Student: The target is poly(3-hydroxybutyrate) depolymerase from Rhodocyclales.

Target sequence: MSDIVITRKHTLGLRKARAAAERVAADLQARFDLVYTWSDSNSLVFDRPGVAGQLALARHEVALTVRLGLFYRPFRAALEDEIHAYFDREFAG

Starting binder sequence: PSPEEAAAQEAALEEFLEALAEAFRSLPRRFRRRYRRRFRRLFRRLRRRFPGEPAEELRRLALLQRRLARIERSFEAIMEGFEELLDA

Co-folded model of the target and the binder:
Amino acid sequence: MSDIVITRKHTLGLRKARAAAERVAADLQARFDLVYTWSDSNSLVFDRPGVAGQLALARHEVALTVRLGLFYRPFRAALEDEIHAYFDREFAG
Amino acid sequence: PSPEEAAAQEAALEEFLEALAEAFRSLPRRFRRRYRRRFRRLFRRLRRRFPGEPAEELRRLALLQRRLARIERSFEAIMEGFEELLDA
Repeated sequence: MSDIVITRKHTLGLRKARAAAERVAADLQARFDLVYTWSDSNSLVFDRPGVAGQLALARHEVALTVRLGLFYRPFRAALEDEIHAYFDREFAG
Repeated sequence: PSPEEAAAQEAALEEFLEALAEAFRSLPRRFRRRYRRRFRRLFRRLRRRFPGEPAEELRRLALLQRRLARIERSFEAIMEGFEELLDA
């Protein structure tokens, strides 16, 4: 069961969506120490103790799921708000 | 745990608690006055209840606290979340 689930429509196309996703992931890594890797050309994985997630891209949609370890769950709402703000900036619309 | 591990865990816990206290002190006076007793109680509970977490994880929690508790609404949600965790 995921603690954060975000799905957004976008009109960027896959090339631009991949660039936007990497900018979001890089910001999350810099600010929250969330290490990411591309698991394939259209999926990012955040895989560390306490915080795990996946960002998946489609031509017209981006989807993110995050699971939080027990002691990270108090931050769920604040973190979700930050991610929505990143998605608003990068995937507008 | 080794004495070195226990010392690192204790230092990291204090770092997390200080990040929490610093965030509280940075909020408006009206908010601080309203929540002072609730915050003090939570702080004491966290100090008692967080034994045994690896130092690396406690440092990461301190980072999240410093980055995410910038406004009243976020701090309030974080307090509620820790209260729920401790009550379970």

Tutor: All structures and outcomes here are computed predictions, and none has been confirmed by experiment.

Student: What does L61P/R70V do to the binder?

Tutor: Predicted binding is much weaker, and the complex has no dependable placement. L61, in the binder's third helix, lies against target F71, Y72 and F75, while loop residue R70 sits near the like-charged target R31. Proline probably disrupts the helix, though the two substitutions cannot be separated.

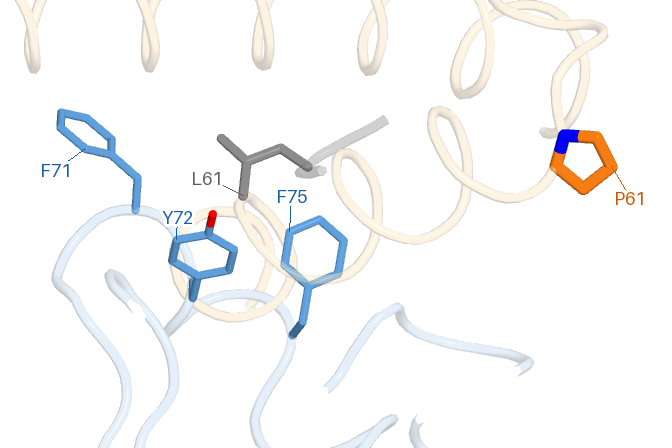
L61P laid onto the earlier pose beside target F71, Y72 and F75, with the old side chain gray, the new orange and target residues blue. Here and below, any dashes link polar atoms that lie close in one sampled model; the text goes by what most predictions agree on, which may be fewer bonds.

Student: And R60K/I78G?

Tutor: A large predicted loss. Lysine gives up R60's salt bridge to target D33 and its packing against target R48 and Y72, yet stays near R48's positive charge. In the fourth helix, glycine removes I78's contact with target F75. Either could be costly.

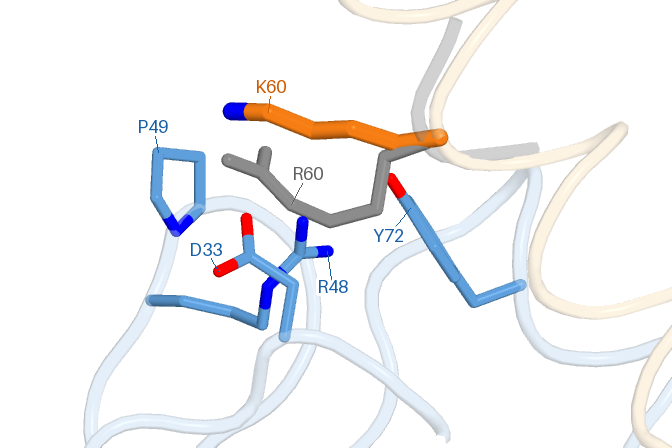
R60K with target D33, R48, P49 and Y72.

Student: What about R60L/I78L?

Tutor: Predicted binding is far weaker, with no reliable pose. Leucine cannot bridge to target D33, and at 78 it changes the shape offered to target F75. Their separate effects are unknown.

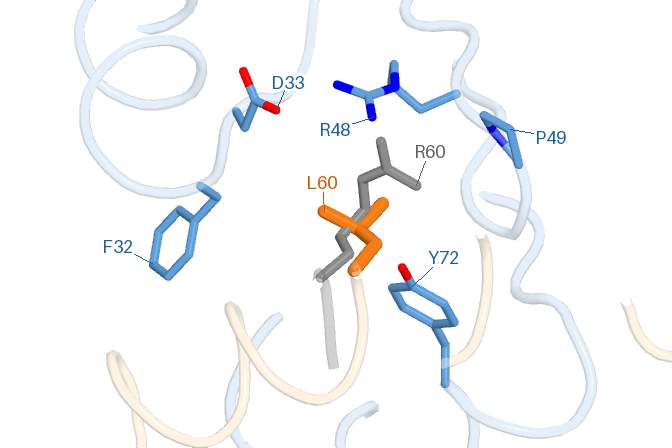
R60L with target F32, D33, R48, P49 and Y72.

Student: How does L64A/Q65Y fare?

Tutor: It brings a large predicted loss and an uncertain placement. In the third helix, L64 fits among target F32, Y72 and F75, and Q65 touches F75. Alanine may leave a hollow between those rings, or tyrosine may fit poorly.

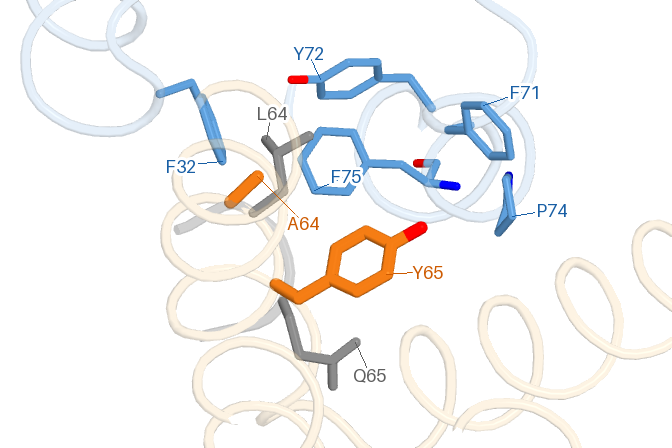
L64A/Q65Y with target F32, F71, Y72, P74 and F75.

Student: And L64E/L85Q?

Tutor: Predicted binding is much weaker, without a settled pose. Both leucines cover nonpolar surface, with fourth-helix L85 resting on target L70 and F71. Polar replacements are probably costly to bury there.

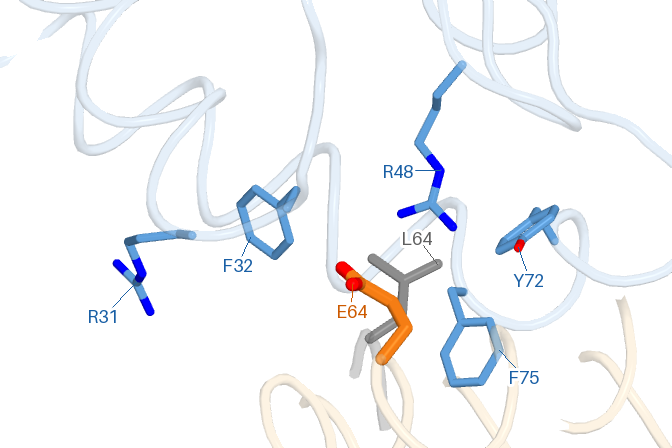
L64E with target R31, F32, R48, Y72 and F75.

Student: What happens with F16M, in the first helix?

Tutor: A large predicted loss. F16 only grazes target F75, and methionine makes no lasting target contact. Binder E57 gains a salt bridge to target R48, and binder R67 reaches target R31, so the contacts do not explain the drop.

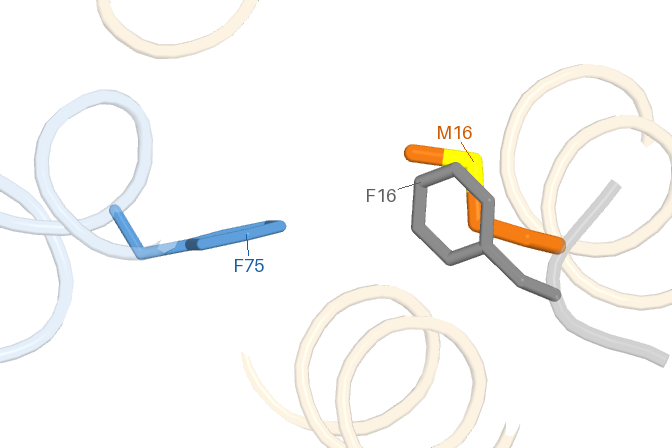
F16M with target F75.

Student: E57Q?

Tutor: Predicted binding is far weaker, and the pose becomes doubtful. E57, in the third helix, hydrogen-bonds to target Y72. Glutamine is similar in size but neutral, so the negative charge may matter in this design.

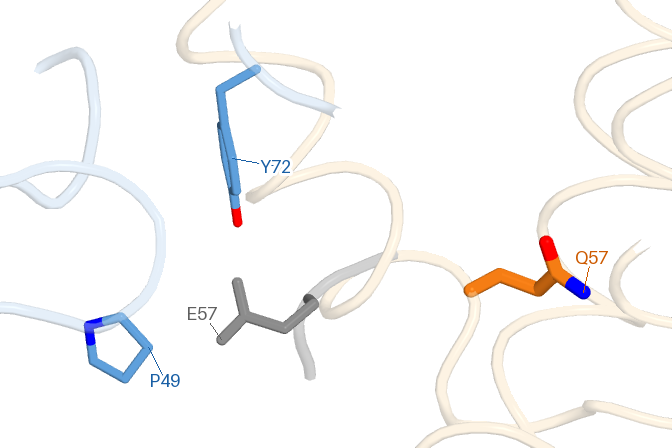
E57Q laid onto the earlier pose, with target P49 and Y72.

Student: What about L68F?

Tutor: The predicted loss is large. At the end of the third helix, L68 nestles among target F32, F75, A78, L79 and E82. Phenylalanine keeps all but F75, suggesting that a flat ring fits this pocket less well.

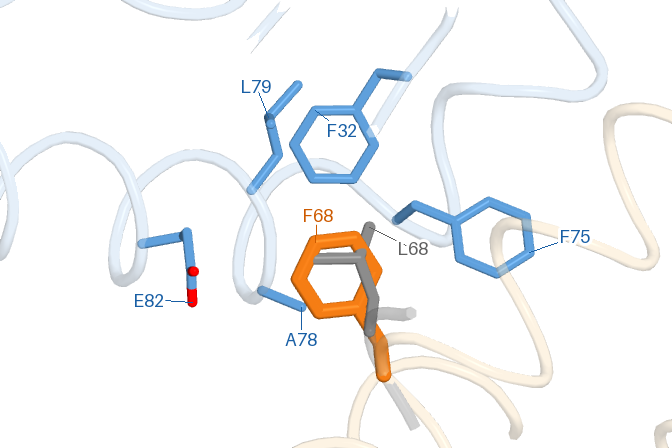
L68F with target F32, F75, A78, L79 and E82.

Student: And E56A/E57R?

Tutor: Much weaker predicted binding, with no trustworthy placement. Binder E56 has no persistent target contact here, while arginine at 57 reverses the charge of the residue bonded to target Y72.

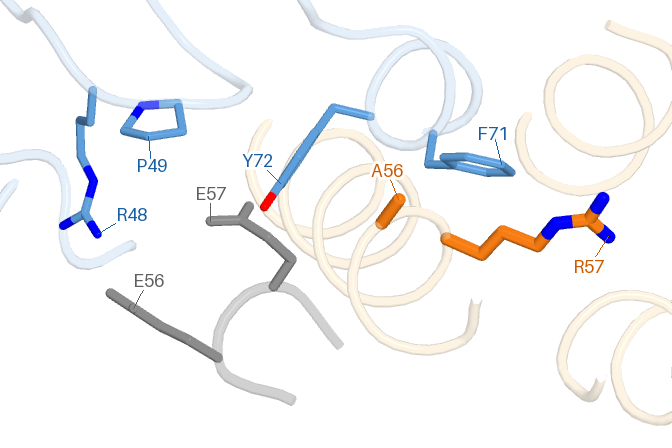
E56A/E57R laid onto the earlier pose, with target R48, P49, F71 and Y72.

Student: How does F16V do?

Tutor: It gives a predicted loss, milder than methionine's. The faint touch on target F75 disappears again, and binder R67 again meets target R31. Perhaps F16 supports the binder's own fold, which target contacts would not reveal.

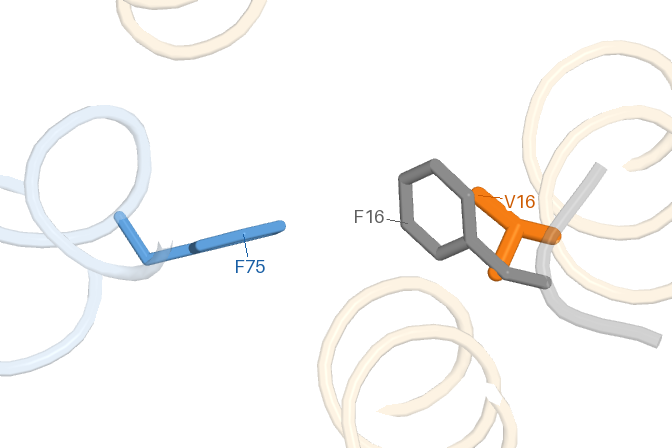
F16V with target F75.

Student: And E57R alone?

Tutor: A large predicted loss, with the pose unresolved, so E56A is not needed for that drop. As with glutamine, removing the carboxylate beside target Y72 is a plausible cause. The starting design remains the incumbent.

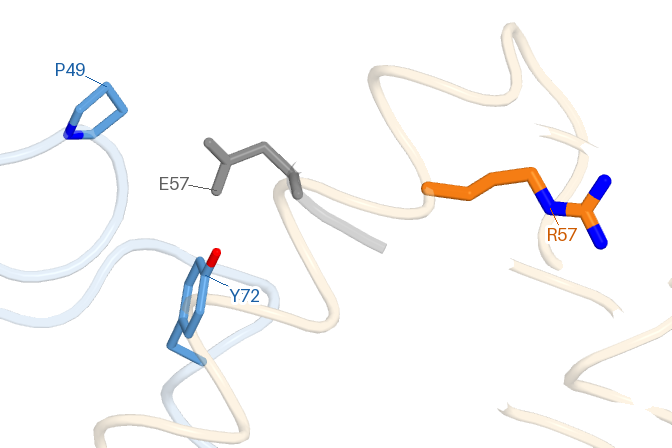
E57R laid onto the earlier pose, with target P49 and Y72.

Student: What does Q65W/A77Q do?

Tutor: Predicted binding is stronger, and this becomes the incumbent. Tryptophan keeps the contact with target F75, offering it a broad aromatic face. Binder Q77, in the fourth helix, brushes target P74 and A77 as alanine did, and now A78 too. Binder R49 also gains contact with target F71, R60 a hydrogen bond to target Y72, and R67 contact with target R31. Neither substitution can take the credit alone.

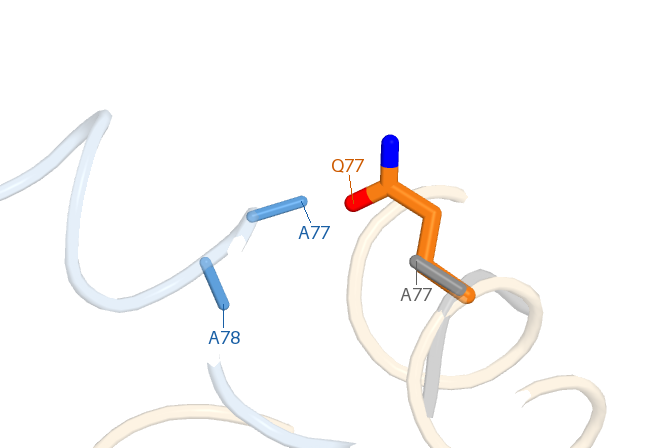
A77Q with target A77 and A78.

Student: What about L68V on that incumbent?

Tutor: A predicted loss. The shorter valine no longer reaches target L79. Although binder I78 picks up target P74, binder R60 loses the incumbent's hydrogen bonds to target Y72 and the P49 backbone, and binder E56 loses a salt bridge to target R48. With phenylalanine also losing, the pocket seems to prefer leucine's length and shape.

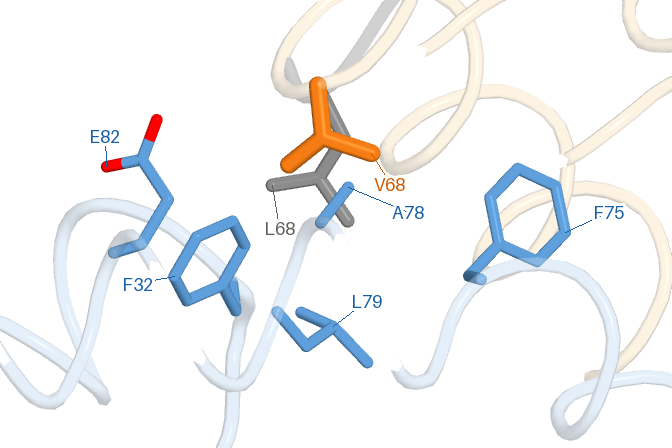
L68V with target F32, F75, A78, L79 and E82.

Student: And R60Y?

Tutor: A predicted gain, making this the incumbent. Tyrosine still lies against target R48 and Y72, and trades arginine's hydrogen bonds for one to the target F32 backbone, while binder L64 loses touch with F32. A neutral ring probably suits R48 better than another positive charge does.

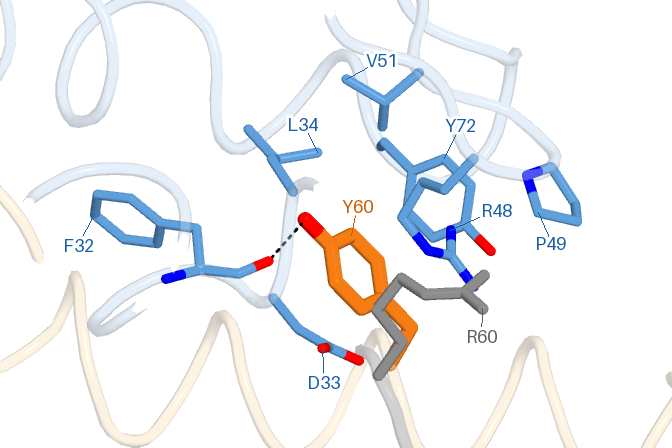
R60Y with target F32, D33, L34, R48, P49, V51 and Y72.

Student: How about S2T/R40E?

Tutor: Predicted binding is essentially unchanged, so the incumbent stays. Neither position, near the N-terminus and in the second helix, contacts the target steadily before or after. Binder E53 slips away from target F71 at no evident cost.

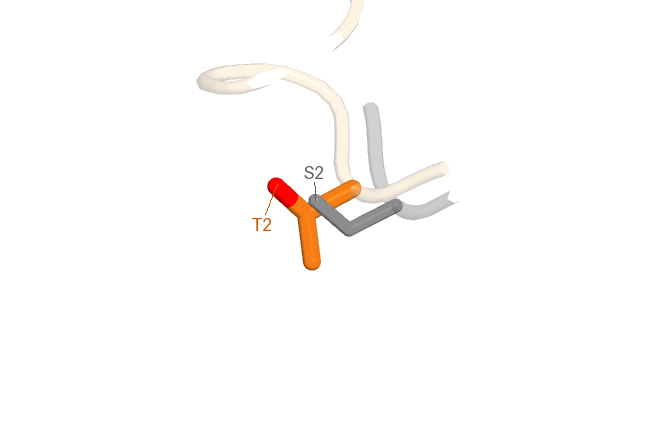
S2T, with no target residue near enough to draw.

Student: Y60F?

Tutor: There is no clear predicted gain or loss, and Y60 is kept. Phenylalanine lacks the hydrogen bond to the target F32 backbone, but retains target R48 and Y72 and adds V51, while binder L64 regains F32. The hydroxyl appears dispensable.

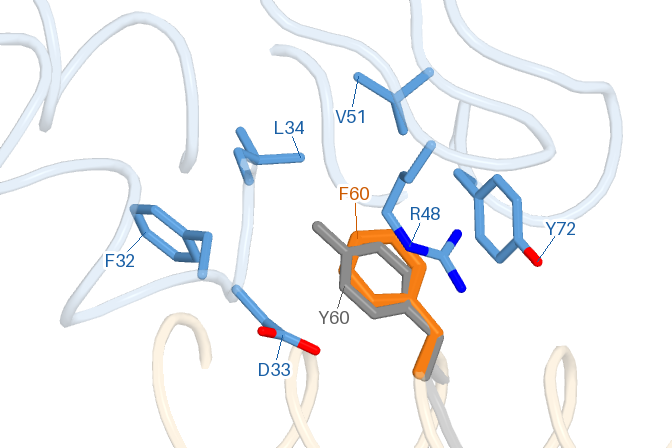
Y60F with target F32, D33, L34, R48, V51 and Y72.

Student: What happens with E53L/L61N?

Tutor: Predicted binding holds about level, and the pair is not adopted. Loop position 53 touches target F71 either way. Asparagine at 61 keeps target F75 but exchanges packing on F71 and Y72 for a hydrogen bond to the F71 backbone, and binder R49 loses F71. The new bond or L53 may compensate.

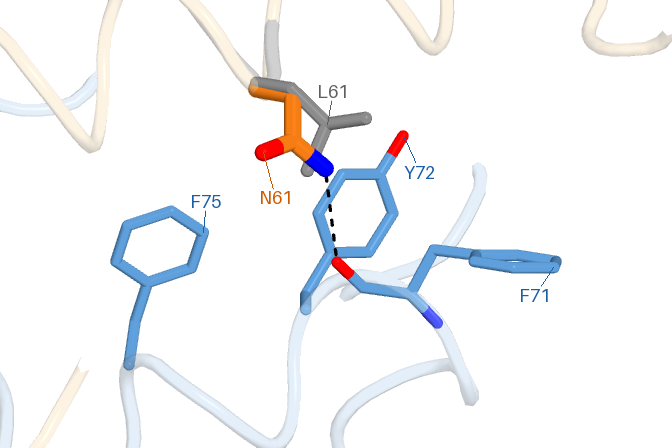
L61N with target F71, Y72 and F75.

Student: And Y60I?

Tutor: Predicted binding is much weaker. Isoleucine touches target D33, R48 and Y72, and binder L64 regains target F32, but the bond to the F32 backbone goes, as does binder R67's backbone hydrogen bond to target R31. Since phenylalanine manages without the former, the missing ring is the likelier cause.

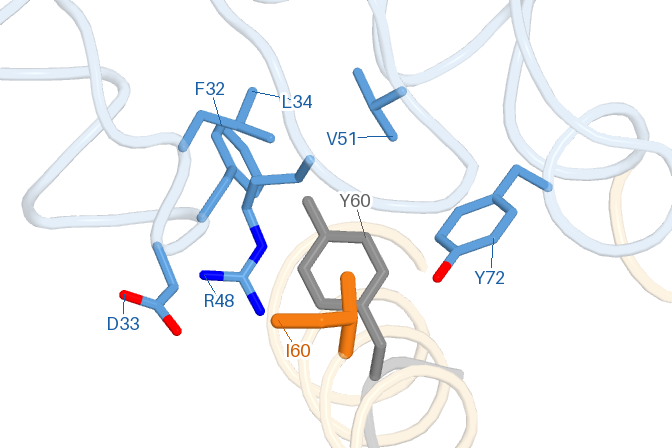
Y60I with target F32, D33, L34, R48, V51 and Y72.

Student: Which design is best overall?

Tutor: The one carrying R60Y/Q65W/A77Q. Its predicted binding is much stronger than the start's, and its interface is modelled with confidence.

Final binder sequence: PSPEEAAAQEAALEEFLEALAEAFRSLPRRFRRRYRRRFRRLFRRLRRRFPGEPAEELRYLALLWRRLARIERSFEQIMEGFEELLDA

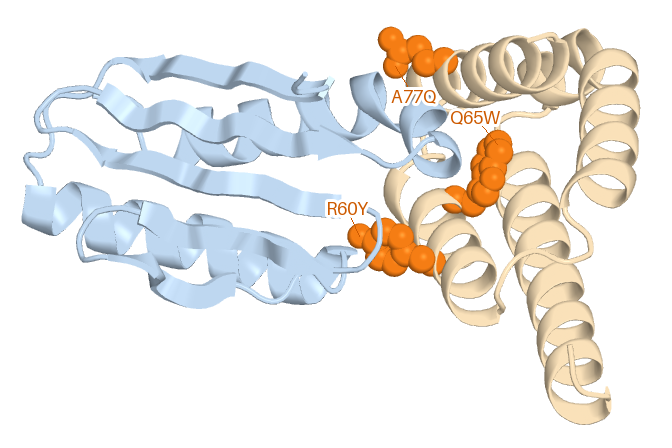
The final complex, with the target pale blue, the binder pale orange and side chains that differ from the start as orange spheres.

Student: What does this target want from a binder?

Tutor: The predictions favor nonpolar cover for its aromatic patch of F32, F71, Y72 and F75. The binder's third helix supplies most of it through L61, L63, L64, W65 and L68, while R67 hydrogen-bonds to the target R31 backbone. Binder I78, F82 and L85 extend the cover across target L70, F71, P74, F75 and A78, and binder R49, F50 and E53 border F71.

At binder position 60 they favor an aromatic ring, tyrosine or phenylalanine, against target R48 and Y72. At 68 they favor leucine over valine or phenylalanine. Tryptophan at 65 is favored together with Q77, and 61 tolerates asparagine, at least alongside L53. They also favor keeping F16 and E57, though the first hardly meets the target and the second's hydrogen bond is absent from the final interface.

They weigh against isoleucine at 60 and, on the evidence of paired substitutions only, against proline at 61, glycine at 78, small or charged residues at 64 and a polar one at 85.